A binder for this site on the anti-sigma factor antagonist from the Terrabacteria group has to cover a largely helical surface of aliphatic side chains and glycines, while also accommodating the hydroxyls, backbone groups and charges scattered around them. Covering the nonpolar parts is generally favorable, but polar groups that lose their water need new partners.

Target sequence: MTEATATMDVRNVSQTASVIDIKGDLTADSEDVLMAAYGKAAGERTRAIVLNFSGLQYMNSGGIGLLVTMLVRATRQGQRLLAFGLSEHYRQIFELTSLDEAVEIHEGEHDALAAGGAA

Starting minibinder, 72 residues: NEEEEEEEEIEIIFALMRALTKIIIRNLRRLRRNGDDPDTEDRLEKALRAFRAAADGEIDEAMEILAEILRQ

In silico complex, binder last:
Amino acid sequence: MTEATATMDVRNVSQTASVIDIKGDLTADSEDVLMAAYGKAAGERTRAIVLNFSGLQYMNSGGIGLLVTMLVRATRQGQRLLAFGLSEHYRQIFELTSLDEAVEIHEGEHDALAAGGAA
Amino acid sequence: NEEEEEEEEIEIIFALMRALTKIIIRNLRRLRRNGDDPDTEDRLEKALRAFRAAADGEIDEAMEILAEILRQ
Repeated sequence: MTEATATMDVRNVSQTASVIDIKGDLTADSEDVLMAAYGKAAGERTRAIVLNFSGLQYMNSGGIGLLVTMLVRATRQGQRLLAFGLSEHYRQIFELTSLDEAVEIHEGEHDALAAGGAA
Repeated sequence: NEEEEEEEEIEIIFALMRALTKIIIRNLRRLRRNGDDPDTEDRLEKALRAFRAAADGEIDEAMEILAEILRQ
């Protein structure tokens, strides 16, 4: 039983870029936390939202569904999604579902922010 | 055998999620290029709904919605 939900801290690192630090378990139960984090990350000038998965302990298909929901919202607002900190296991899941075609995967925060045009 | 059937079901779920992800991405790109389009928005909403169903293991529901998308 997963009693601990994910925690998601938002860092607005520039006028155009934010980082969401994801910790714990990302499942369907994480919807309110994830959508609140998106709301904090997505300002009017935000062009890049970087997901930091370094603290992720567990993610299931329900969590992936939430990520796709956020992807749709962000893309419609002109915001790119980037990611770093994925374990090899979860990187393979992104590839199996083709999410790596929409969420740009990087090795670290600096690389992700540079790719997202943190101007 | 039961193990092979479970593996086949999991493969079907990931294949659905992959197909729906590609449909989602294609329609998101269309909206950005061409602006609002009710048919494109409808397909996107359906594809997201089907994706969530597939992610929950509801294969029949996901396939039914996918069939609706493909008839368009």

All structures and changes in binding here are computational predictions, with nothing measured at the bench. In the starting model, the binder's helix 1 runs along target residues L96 to A102 and reaches V72 and T75, while helix 2 follows the target from S61 to R76. Each mutant is made from, and compared with, the working design, meaning the best one so far.

M17→L alters a helix 1 methionine that rests against target I64 and T97. Predicted affinity falls sharply. Leucine only grazes T97 and loses I64, probably because its shorter, branched side chain cannot span the gap.

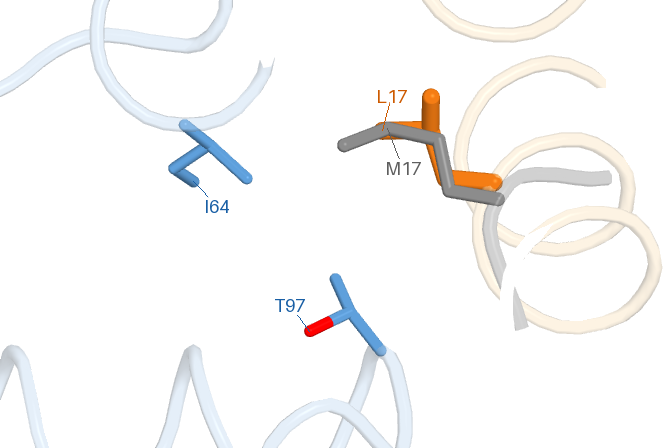
M17→L beside target I64 and T97, with the old side chain gray, the new one orange and target residues blue. Dashes in these pictures mark polar contacts in a single prediction; the discussion ignores those that don't recur across predictions.

F51→W enlarges a helix 2 ring lying over target I64, G65 and V68. The replacement is predicted to be damaging. Tryptophan keeps those partners and adds target L99, but binder E41 and L44 lose their contacts with target R76 and V72. The larger ring may shift how helix 2 sits.

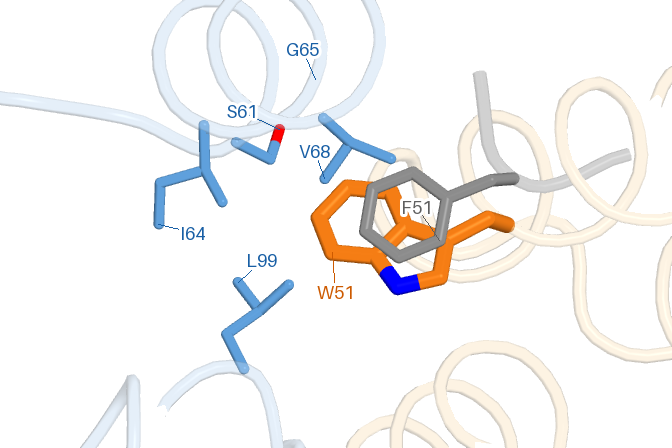
F51→W with target I64, G65, V68 and L99.

L28→N puts an amide in helix 1 where leucine meets target V72 and T75. Predicted affinity drops steeply. Asparagine hydrogen-bonds to T75 and the V72 backbone, while binder L48 leaves target V68 and T69. The new bonds probably fail to repay the cost of dehydrating an amide and giving up nonpolar surface.

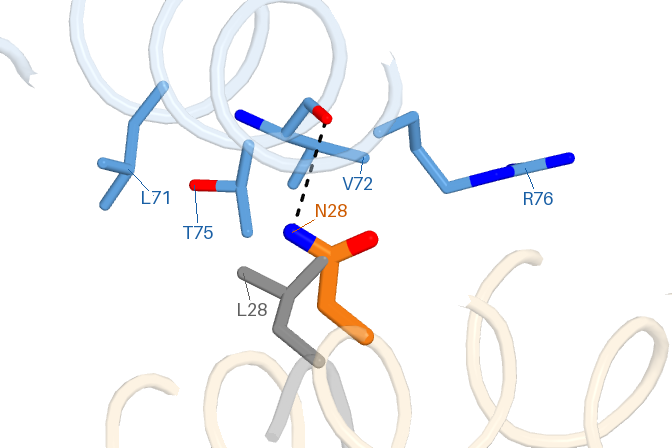
L28→N near target V72, T75 and R76.

I13→M changes a helix 1 residue with no lasting target contact. Predicted affinity rises greatly, and this mutant becomes the working design. Methionine reaches target S61, suggesting that a longer, flexible chain extends the interface to a spot that isoleucine misses.

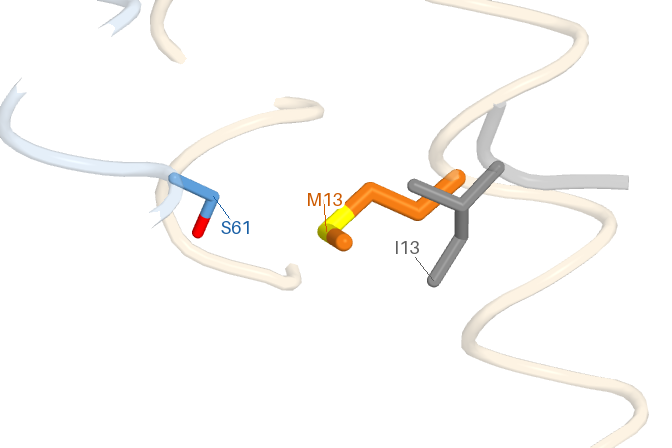
I13→M and target S61.

I25→Y replaces the helix 1 isoleucine that leans on target E101 and A102. The change is predicted to be very damaging. Tyrosine retains A102 but loses E101, so its long, rigid side chain may fit this patch less well than a compact aliphatic one.

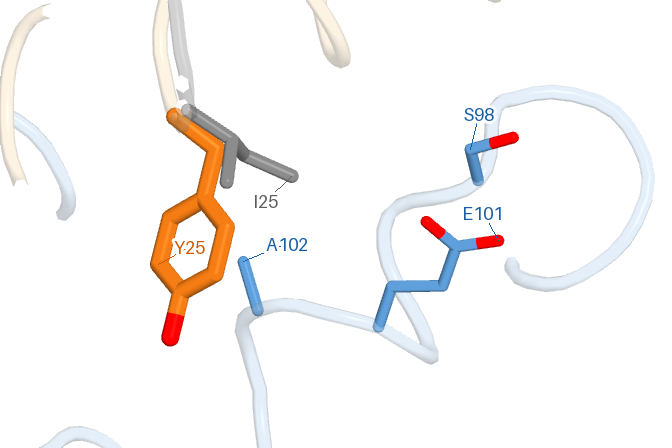
I25→Y alongside target S98, E101 and A102.

A55→I adds bulk in helix 2, where alanine touches target S61 and hydrogen-bonds to it through the binder backbone. A large fall in predicted affinity follows. Isoleucine still touches S61, but the hydrogen bond disappears, and binder L44 and L48 lose contacts. The extra volume plausibly props the helix away from the target.

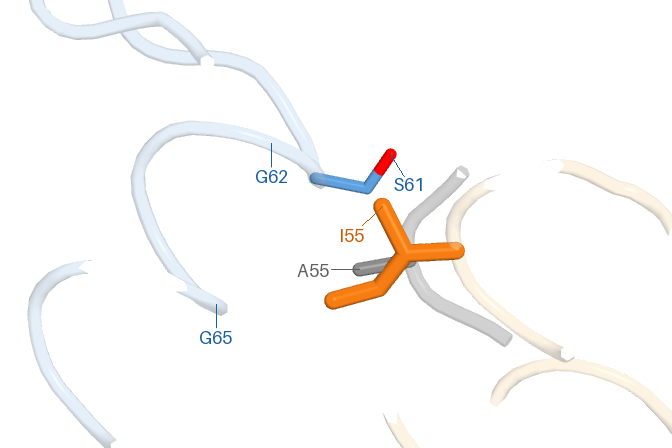
A55→I with target S61, G62 and G65.

R18→G removes a helix 1 side chain that lies against target T97 and hydrogen-bonds to the target's L96 backbone. Predicted affinity falls. Glycine merely brushes this region, and the bond is gone. Its poor helix-forming tendency may add to the cost.

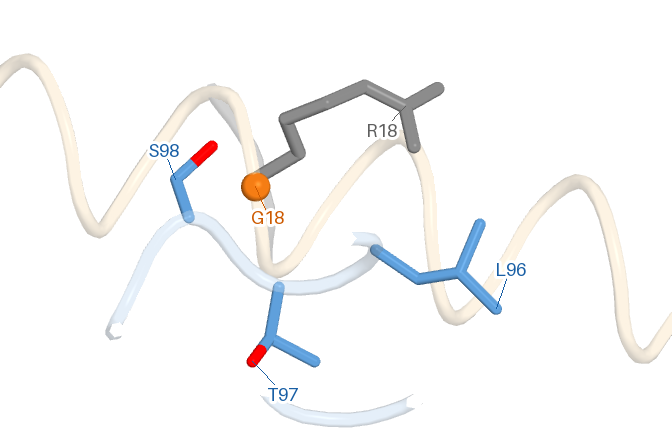
R18→G near target L96, T97 and S98.

K22→Y exchanges a helix 1 lysine that contacts target S98 and forms a salt bridge with target E101. This is predicted to be strongly damaging. Tyrosine hydrogen-bonds to both, yet binder M13 and M17 lose target S61 and I64, respectively. Neutral hydrogen bonds apparently do not make up for the lost charge pair and disturbed packing.

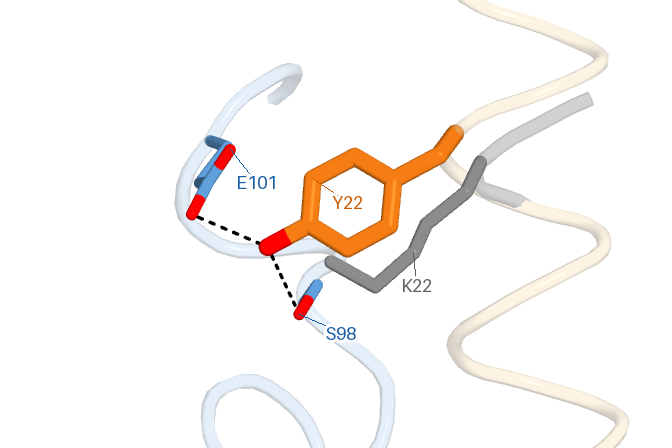
K22→Y beside target S98 and E101.

M17→F puts a ring in place of the methionine spanning target I64 and T97. Predicted affinity falls a long way. Phenylalanine keeps T97 but trades I64 for target S61, which binder M13 no longer touches. Together with the leucine result, this suggests that methionine's slender shape matters beyond its hydrophobicity.

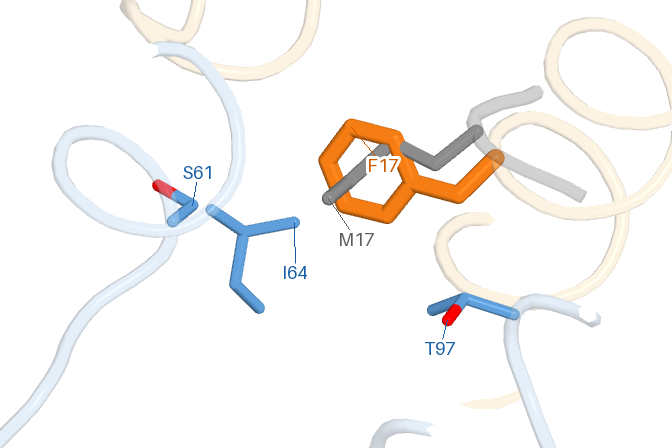
M17→F with target S61, I64 and T97.

I25→D brings a carboxylate to the position contacting target E101 and A102. The predicted loss of affinity is large. Aspartate makes only a glancing contact with A102. Repulsion from E101 may contribute, although both this residue and tyrosine could simply lack isoleucine's nonpolar fit.

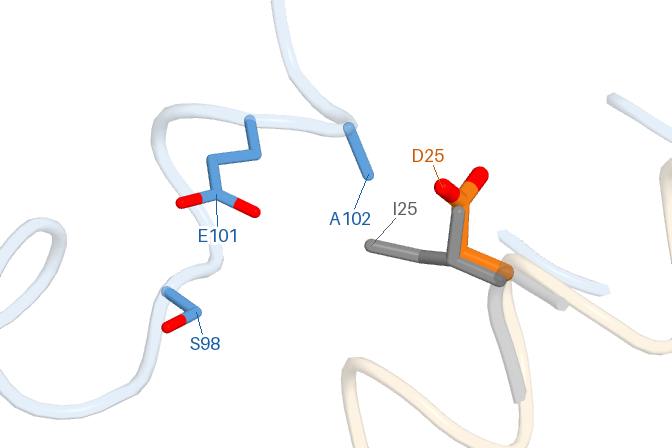
I25→D near target S98, E101 and A102.

A55→L places leucine at the alanine whose backbone bonds to target S61. Predicted affinity declines sharply. Leucine touches target S61 and I64, but the hydrogen bond is lost, as are the contacts of binder M13 and M17 with those same residues. Since leucine forms helices readily, crowding is the likelier explanation for both replacements here.

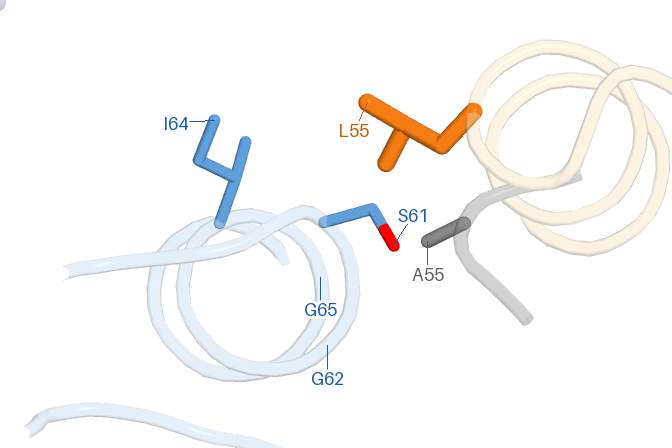
A55→L among target S61, G62, I64 and G65.

E41→W replaces the helix 2 glutamate that forms a salt bridge with target R76. It is predicted to be highly damaging. Tryptophan lies against target V72 and R76, while binder L48 loses V72 and binder L28 loses R76. Either the missing charge pair or displacement of these leucines could be responsible.

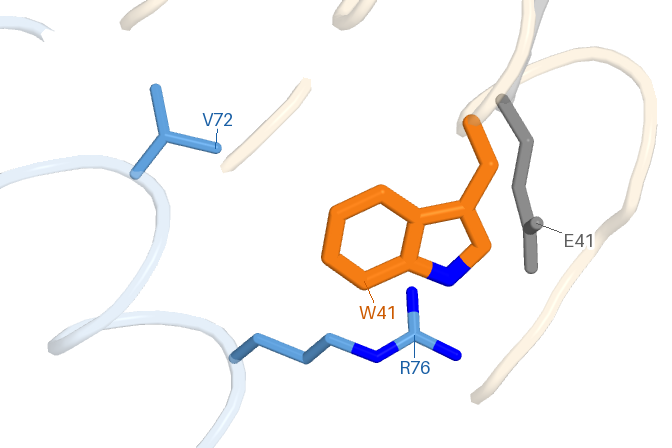
E41→W beside target V72 and R76.

T21→L removes a helix 1 hydroxyl from a residue that hydrogen-bonds to the target's T97 backbone and touches its S98 and L99. Predicted affinity is essentially unchanged, and the working design keeps threonine. Leucine gives up the bond but adds target V68, so extra nonpolar contact may offset the loss.

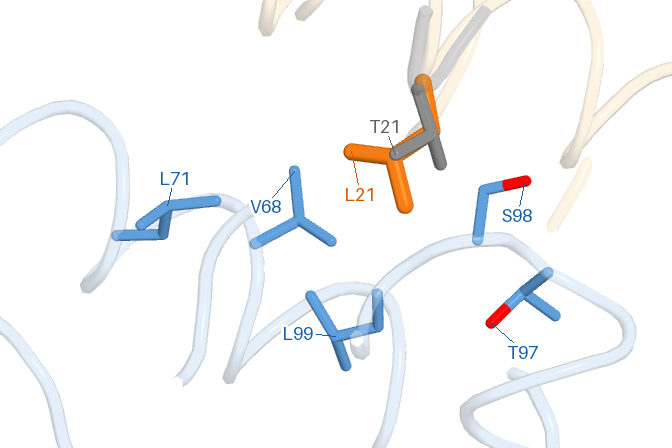
T21→L with target V68, T97, S98 and L99.

E41→K reverses the charge of the glutamate paired with target R76. The replacement is predicted to be tolerated, with no clear gain, and is not carried forward. Lysine sits near R76 despite their like charges. The salt bridge therefore seems dispensable, which points to bulk as tryptophan's problem.

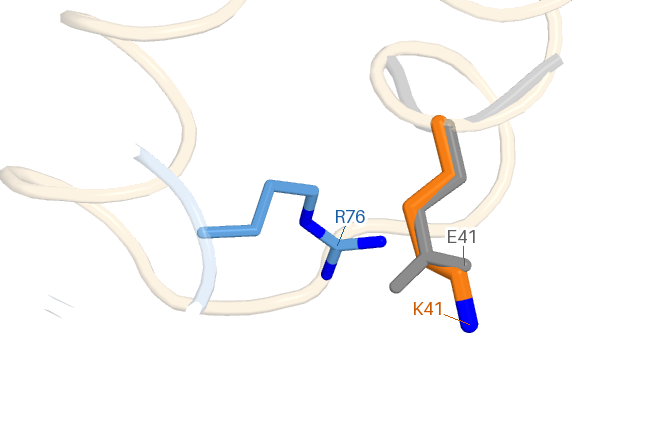
E41→K and target R76.

R29→P changes a helix 1 arginine that only skims target E101. Predicted affinity falls heavily. Proline makes no persistent target contact, and packing rearranges elsewhere, with binder T21 leaving target L99 and binder L44 leaving target V72. Lacking a backbone amide hydrogen, proline probably distorts the helix.

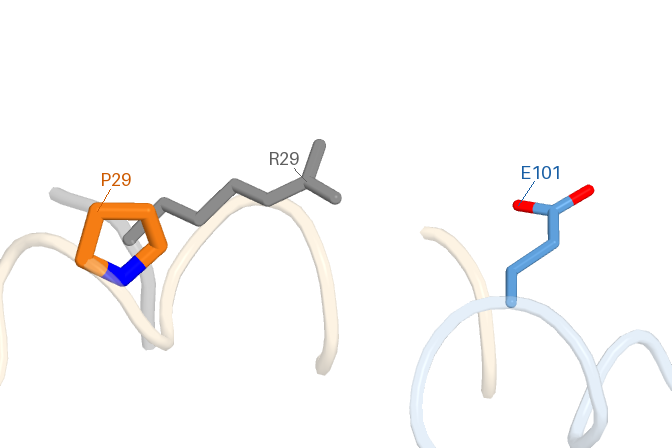
R29→P near target E101.

F51→H substitutes a smaller, more polar ring for the phenylalanine over target I64, G65 and V68. This is predicted to be advantageous, and histidine joins the working design. It keeps I64 and V68 but not G65, while binder F14 gains target L96 and binder M17 gains target S61. A smaller ring may let helix 1 settle better, consistent with the opposite outcome for tryptophan. Other contacts are lost, however, so the explanation is incomplete.

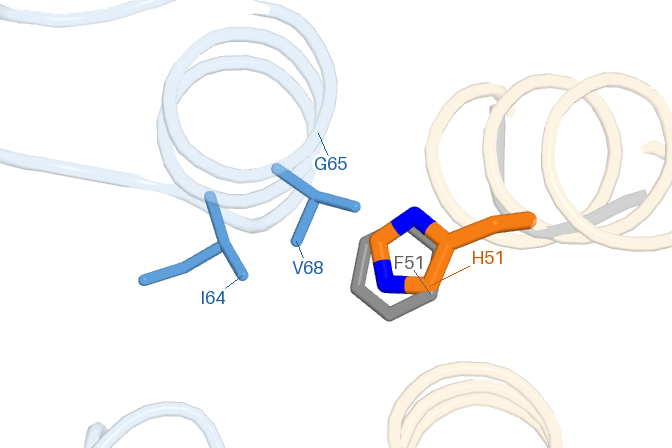
F51→H with target I64, G65 and V68.

The best design overall is I13→M + F51→H, with a confidently modelled interface and predicted affinity far above that of the start.

Final sequence: NEEEEEEEEIEIMFALMRALTKIIIRNLRRLRRNGDDPDTEDRLEKALRAHRAAADGEIDEAMEILAEILRQ

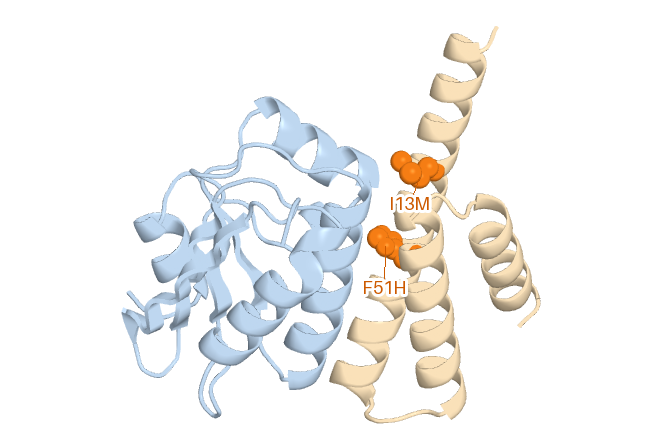
The final complex, with the target pale blue, the binder pale orange and the side chains from I13→M + F51→H as orange spheres.

For this target, the predictions favor two intact helices bearing closely sized side chains. Near target S61 and I64, they prefer flexible methionines at binder positions 13 and 17, a modest ring such as histidine at 51, and a small alanine at 55 whose backbone can bond to S61. Aliphatic residues suit binder positions 25 and 28, facing target A102 and V72, while binder F14, L44, L48 and R52 supply further contacts whose importance is untested.

Along target L96 to E101, the models favor binder R18 for its hydrogen bond to the target backbone and binder K22 for its salt bridge. There is more latitude at binder position 21, which accepts threonine or leucine, and at 41, which accepts either charge. On the binder, the predictions argue against leucine or phenylalanine at 17, tyrosine at 22 or 25, short polar residues at 25 or 28, tryptophan at 41 or 51, added bulk at 55, and glycine at 18 or proline at 29.